The target was a bacterial acyl carrier protein.

Target sequence: MSSLQDQLLKLQDSTSDSSQPSADASTREKVIAVLALLGVEKENAVPSARLDSLGITSLDRIELTIRVEEHCGFRTTDTAIFALETVQDLIDYAERKGEQQK

Starting minibinder sequence: SPELEAILDMLYKMLYKLRTKLYYAKKFLKRLEEEEAAEGGGNPDLIRFIRDLRRSIRMLERSIEIVEREIEAVEEMIANN

Computed backbone of the complex, before any changes:
């Protein structure tokens, strides 16, 4: 009977694994979700896309900063986010800040 | 008039986007002002950014005011139809 219970727990763990985020996918997906809130379609949020070409204004970058902080679990007054050029630069920034919070 | 209703819908969507930008801009400004006060005012880059952000907020407030007046005008046109 206890081995059956172990098998059921293993199935639960497997099911949980399907929702388990990888570090890269978690941060990248969060950044893409924030860009979607600003009106950037997921198809256009490719890594090489320039933020200014996606229509992200200076004021949008402030909104982007706060929303990315809320999704990725860091807080900054760092204005370096305004110097980022591409979607990949933003993902890399968010990943580094998330690592520093730990 | 379907044309006026479409214009009004566009103006309300624009107003929502502008008010959202204003909300986050003011939220970020408050954070920067608290940081500047905590540092004792010694960071010239932070001081300049705060000044520029305040200017951007004033421009955004003027844009919102313009859109609000346009909405009132279109609503009046619809009501007089």
């Amino acid at each position: 009977m206890s081995s059956l219970q172990d098998q059921l727990l293993k199935l639960q763990d497997s099911t949980s694994d399907s929702s388990q985020p990888s570090a890269d996918a978690s941060t990248r997906e969060k950044v893409i979700a924030v860009l979607a809130l600003l009106g950037v379609e997921k198809e256009n949020a490719v890594p090489s896309a320039r933020l200014d070409s996606l229509g992200i204004t200076s004021l949008d970058r402030i909104e982007l900063t706060i929303r990315v902080e809320e999704h990725c679990g860091f807080r900054t007054t760092d204005t370096a986010i305004f110097a980022l050029e591409t979607v990949q630069d933003l993902i890399d920034y968010a990943e580094r800040k998330g690592e520093q919070q730990k | 008039s379907p044309e006026l209703e479409a214009i009004l819908d566009m103006l309300y969507k624009m107003l929502y986007k502008l008010r959202t930008k204003l909300y986050y801009a003011k939220k970020f400004l408050k954070r920067l002002e608290e940081e500047e006060a905590a540092e004792g005012g010694g960071n010239p880059d932070l001081i300049r950014f705060i000044r520029d952000l305040r200017r951007s907020i004033r421009m955004l407030e003027r844009s919102i005011e313009i859109v609000e007046r346009e909405i009132e005008a279109v609503e009046e046109m619809i009501a007089n139809n």

All structures here were computed, and every verdict on binding came from a prediction rather than a measurement.

## Variant 1: Y24K, R31D, L32T

Grafting Y24K, R31D and L32T onto the starting design loosened its predicted grip on the target. In the binder's first helix, Tyr24 had lain against target Glu63, Ile66 and Arg67, Arg31 had formed a salt bridge with target Glu69, and Leu32 had touched target Thr77. The variant could not be placed reliably. Losing the ring or putting an acid near Glu69 may have hurt, but neither was isolated. The starting design remained the incumbent.

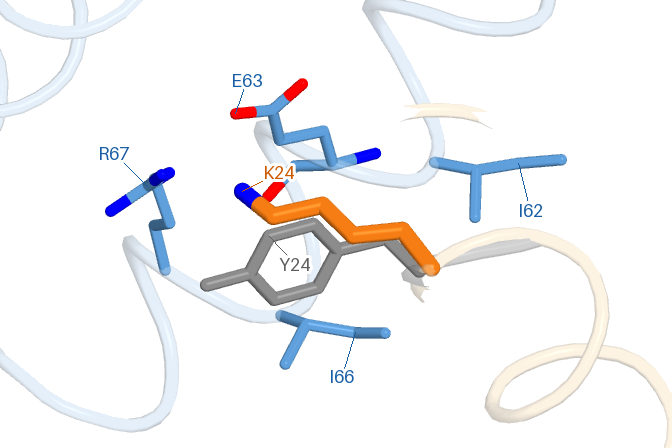
Y24K laid onto the earlier pose, with the old side chain gray, the new one orange, and target Ile62, Glu63, Ile66 and Arg67 blue. Dashes in these pictures mark polar contacts in a single prediction; a bond that most other predictions lack is treated as absent in the text.

## Variant 2: L60E

According to the structural model, L60E left binding about the same. Glutamate at this second-helix position rested against target Leu59 as leucine had, perhaps through its methylene groups. Binder Phe28 also reached target Phe82, and binder Ser56 settled against Leu59, but the replacement was not kept.

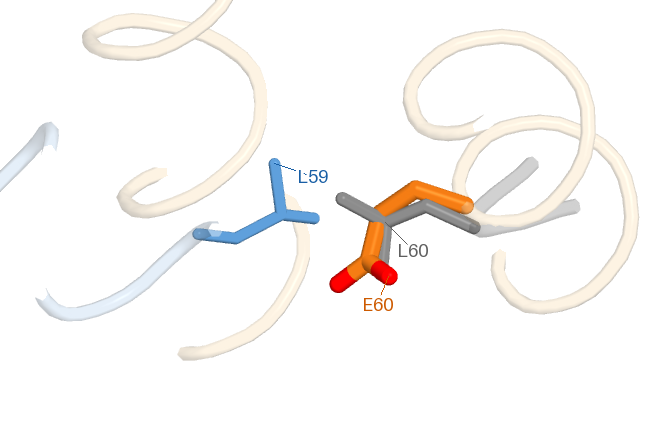
L60E beside target Leu59.

## Variant 3: Y24M

In the Y24M variant, predicted binding was weaker than in the incumbent, and no dependable pose emerged. A flexible methionine probably could not stand in for the flat ring that had covered target Glu63, Ile66 and Arg67.

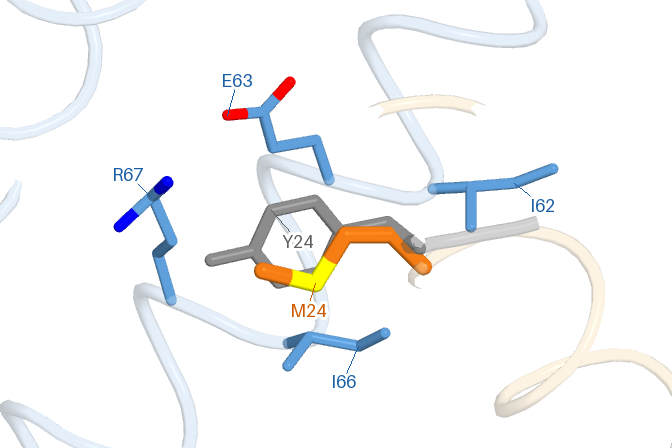
Y24M with target Ile62, Glu63, Ile66 and Arg67.

## Variant 4: S56F

What S56F produced was weaker predicted binding. Ser56, in the binder's second helix, had only grazed target Leu59. Phenylalanine may have been too bulky there, although the modelled complex was too uncertain to show a clash.

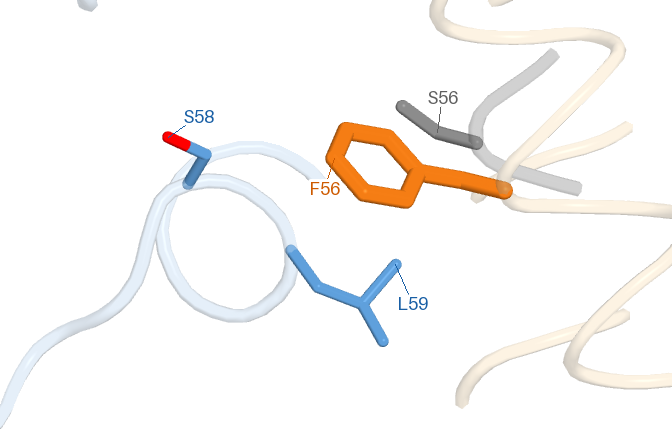
S56F near target Ser58 and Leu59.

## Variant 5: K27R, R31Y, F49L

Introducing K27R, R31Y and F49L loosened the incumbent's computed hold. Binder Lys27 had leaned on target Ile66, and Phe49, in the binder's second helix, on target Thr79 and Phe82. Tyrosine at position 31 could not preserve the salt bridge to target Glu69, but with the new geometry unresolved, no single replacement could be blamed.

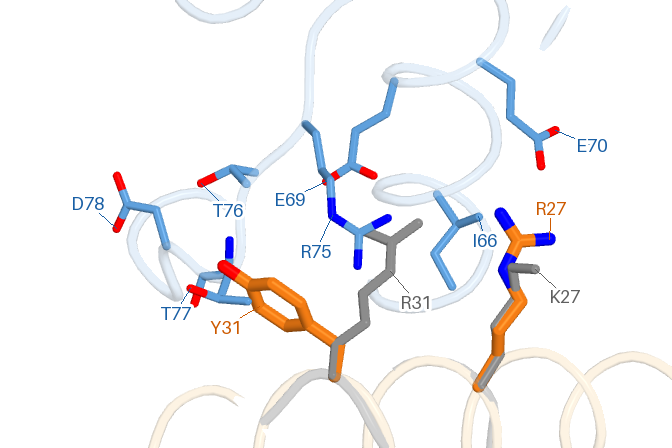
R31Y and K27R laid onto the earlier pose, with target Ile66, Glu69, Glu70 and Arg75.

## Variant 6: F28L

The model indicated that F28L decreased binding. Phe28, in the binder's first helix, had nestled against target Ile62, Ile66 and Thr77. Leucine gave no trustworthy pose, suggesting that this patch needed the size or shape of a ring as well as hydrophobicity.

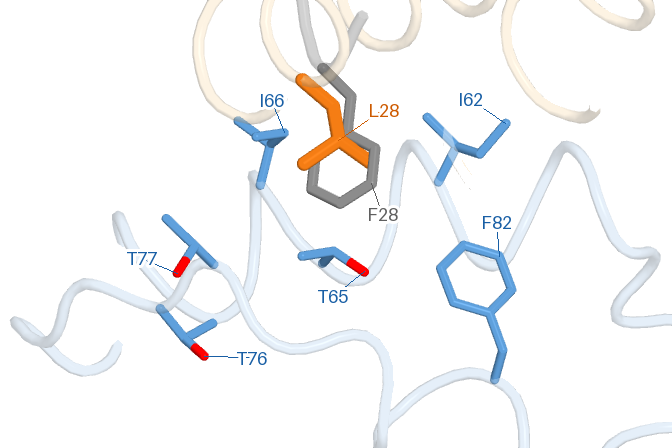
F28L among target Ile62, Thr65, Ile66 and Thr77.

## Variant 7: K17F, K21Y, R31E

With K17F, K21Y and R31E, the predicted association was weaker than the incumbent's. Binder Lys17 had lacked a steady partner, but Lys21 and Arg31 had paired with target Asp60 and Glu69. Removing these positive charges from an acidic surface was a plausible cause, though the variant's own contacts could not be established.

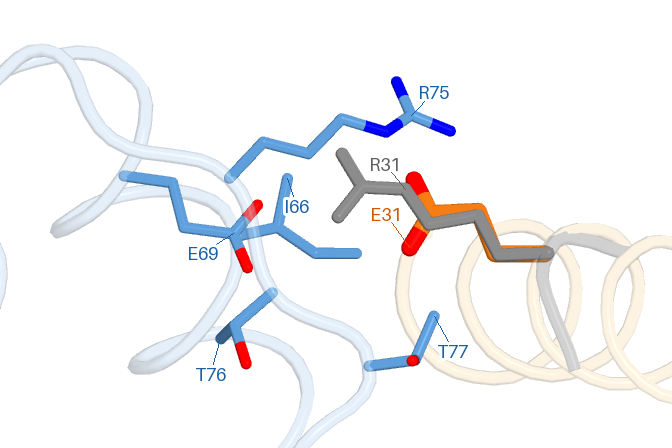
R31E laid onto the earlier pose, near target Glu69, Arg75 and Thr77.

## Variant 8: F49Y

F49Y produced essentially unaltered binding in the prediction and was not carried forward. It added a hydroxyl to the ring that had met target Thr79 and Phe82. The binder's placement became uncertain, so contacts did not explain the tie.

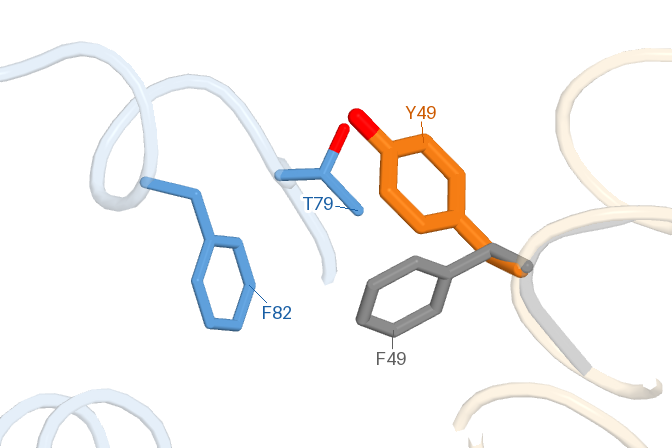
F49Y laid onto the earlier pose, beside target Thr79 and Phe82.

## Variant 9: K17W, Y24E, A25I

Grafting K17W, Y24E and A25I onto the incumbent weakened its modelled grip and left no credible pose. Position 24 traded its ring for an acid near target Glu63, while binder Ala25, which had just brushed target Leu59 and Ile62, became bulkier, as did position 17. Repulsion or crowding might have contributed.

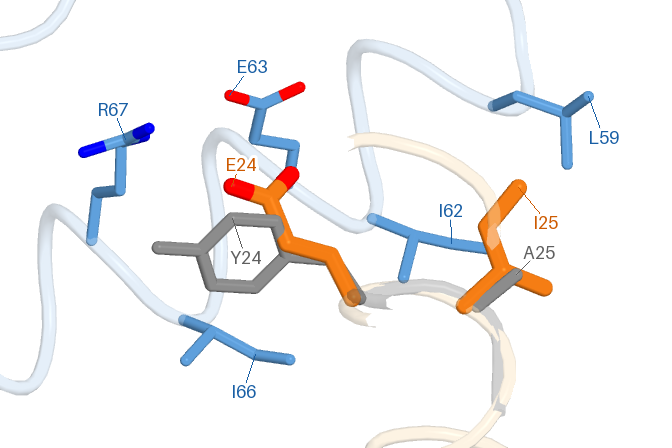
Y24E and A25I laid onto the earlier pose, with target Leu59, Ile62, Glu63 and Arg67.

## Variant 10: F49R

According to the structural model, F49R greatly increased binding, and this variant became the incumbent. Position 49 exchanged its packing against target Thr79 and Phe82 for a salt bridge with target Asp78, and the pose shifted. Binder Phe28 moved from target Thr77 to Asp78, and binder Asp9 reached target Leu4, while binder Arg31 and Leu32 ceased to rest on target Arg75 and Thr77, respectively. Since tyrosine had made little difference here, the positive charge was the likely advantage.

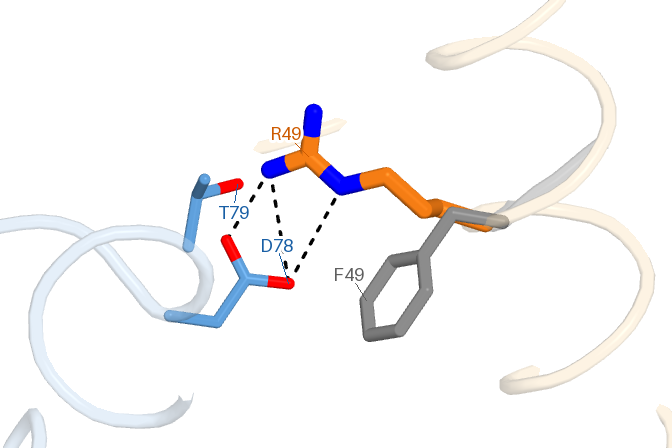
F49R with target Asp78 and Thr79, the old binder laid onto the new pose.

## Variant 11: K27F

In the K27F variant, predicted binding was far weaker than in the incumbent, and the pose was indeterminate. In the incumbent, binder Lys27 both touched target Ile66 and formed a salt bridge with target Glu70. Phenylalanine could not supply that charge, on which this particular design may have depended.

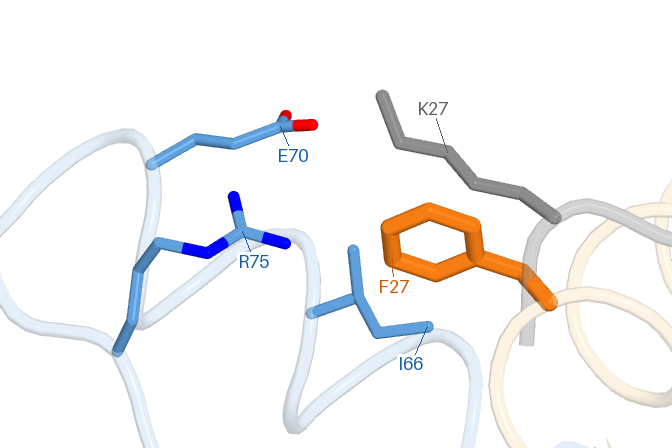
K27F with target Ile66, Glu70 and Arg75.

## Variant 12: Y16L, R19V, Y24F

What Y16L, R19V and Y24F produced was tighter predicted binding, and all were carried forward. In the binder's first helix, Tyr16 and Arg19 had made no lasting contact. Now Leu16 met target Leu8 and Gln12, and Val19 met target Gln5 and Leu9. Binder Leu15 gained target Leu4 and Leu8, and binder Tyr23 gained Leu9, while binder Asp9 left Leu4.

Binder Phe24 kept tyrosine's packing partners but lost its hydrogen bond to target Arg67. The new hydrophobic patch on the target's N-terminal helix probably outweighed that loss, although the replacements were not separated.

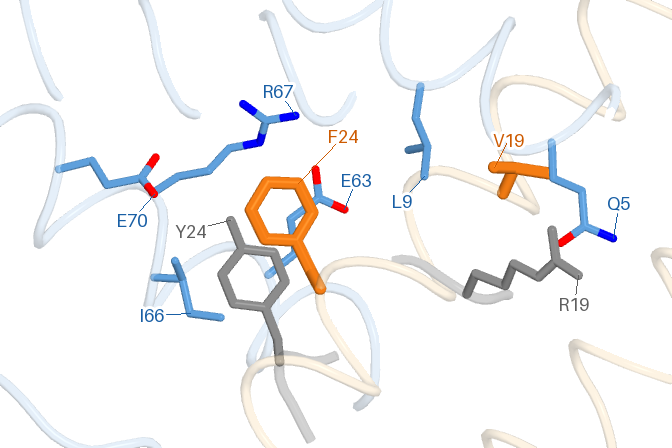
Y24F and R19V with target Gln5, Leu9, Glu63, Ile66 and Arg67.

## Variant 13: L22A, K27F, F28Y

Adding L22A, K27F and F28Y improved the computed grip, giving a new incumbent. Binder Tyr28 kept phenylalanine's contacts with target Ile62, Ile66 and Asp78, added Thr65, and hydrogen-bonded to the side chain and backbone of Asp78. Binder Phe27 stayed on Ile66 without the bridge to target Glu70, and Ala22 gave up leucine's marginal touch on target Gln5. Elsewhere, binder Thr20 and Arg31 gained packing against target Gln12 and Arg75, respectively.

K27F had been very damaging alone in an earlier design. The new hydrogen bonds or the enlarged interface may have made its lost salt bridge dispensable, so a replacement's effect had to be read in context.

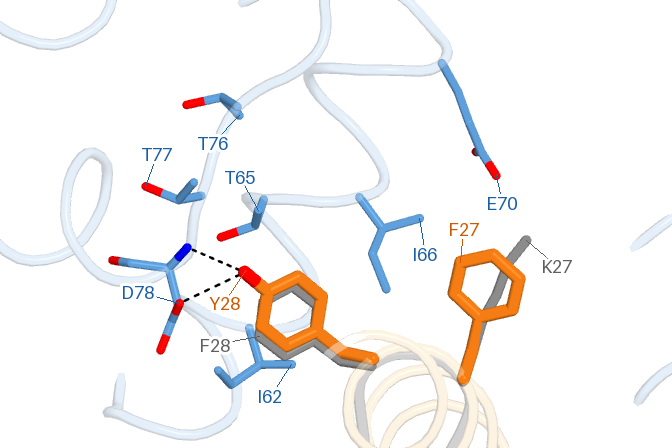
F28Y and K27F with target Ile62, Thr65, Ile66, Glu70 and Asp78.

## Variant 14: L15M, R31Q, S56V

In the model, L15M, R31Q and S56V sharply decreased binding, and no arrangement was convincing. Binder Leu15 had fitted against target Leu4 and Leu8, and binder Ser56 against target Leu59. Neutral glutamine could not maintain the salt bridge from position 31 to target Glu69, but the altered shapes at 15 and 56 could also have mattered.

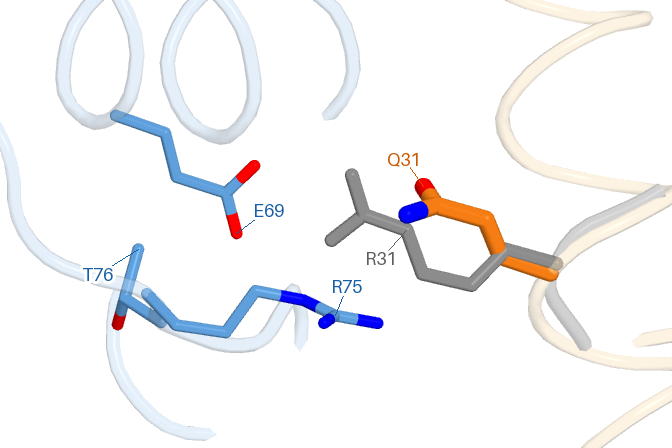
R31Q laid onto the earlier pose, with target Glu69, Arg75 and Thr76.

## Variant 15: F24Y, Y28F, L53V

In the variant carrying F24Y, Y28F and L53V, predicted binding was far weaker than in the incumbent. Position 24 kept its partners, but binder Phe28 lost the hydrogen bonds to target Asp78 and the packing against Thr65 and Ile66. In the binder's second helix, Leu53 had skimmed target Leu59 and Ile62, whereas valine skimmed only Ile62. Binder Tyr12 also left target Leu4. These contacts pointed to the Tyr28 hydroxyl as important, without isolating it.

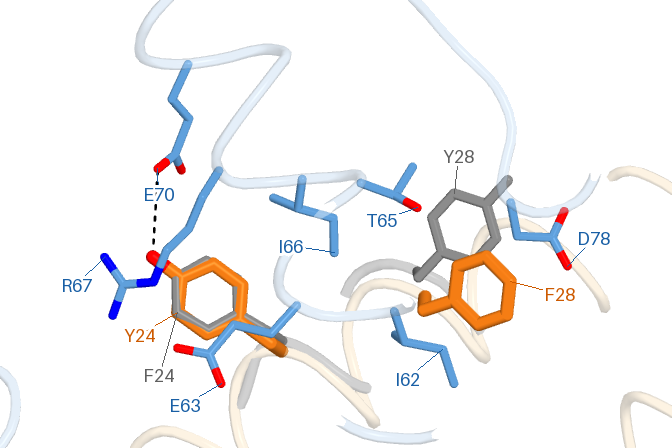
F24Y and Y28F with target Ile62, Glu63, Thr65, Ile66, Arg67 and Asp78.

## Variant 16: V19F, Y28D, R31N

Together, V19F, Y28D and R31N produced much weaker computed binding, with no well-defined pose. They enlarged the side chain facing target Gln5 and Leu9, replaced a ring with an acid near target Asp78, and removed the positive partner of target Glu69. Any of these could have contributed.

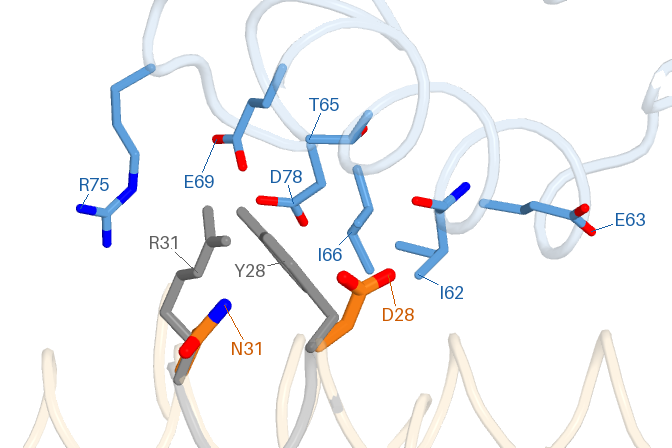
Y28D and R31N laid onto the earlier pose, with target Ile62, Ile66, Glu69 and Asp78.

## The final design

Variant 13 was the best overall, with far better predicted binding than the starting design. It carried Y16L, R19V, L22A, Y24F, K27F, F28Y and F49R.

Final sequence: SPELEAILDMLYKMLLKLVTKAYFAKFYLKRLEEEEAAEGGGNPDLIRRIRDLRRSIRMLERSIEIVEREIEAVEEMIANN

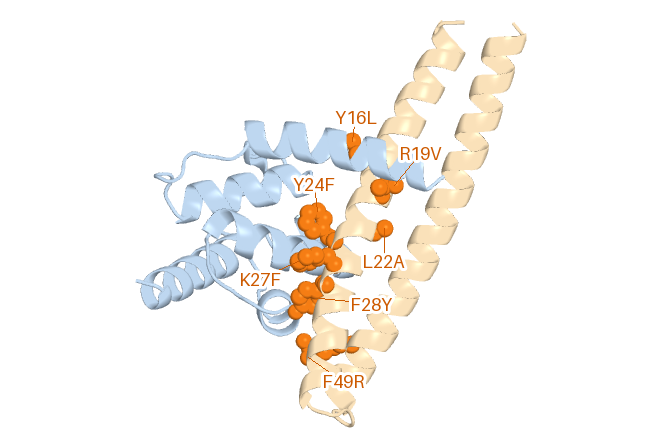
The whole final complex, with the target pale blue, the binder pale orange, and side chains that differ from the start as orange spheres.

The predictions favored aromatic rings at binder positions 24 and 28, over the target helix bearing Ile62 and Ile66, with tyrosine at 28 also hydrogen-bonding to target Asp78. Around these rings they favored positive charges: binder Lys21, Arg31 and Arg49 opposite target Asp60, Glu69 and Asp78, with the clearest evidence for Arg49. Aliphatic side chains at binder positions 15, 16 and 19 extended the interface onto target Leu4, Leu8 and Leu9.

Binder position 60 tolerated glutamate, while position 27 accepted phenylalanine only alongside other changes. The predictions argued against nonaromatic side chains at 24 or 28, a bulky ring at 56, and replacing Arg31, although that residue was only ever changed in combination.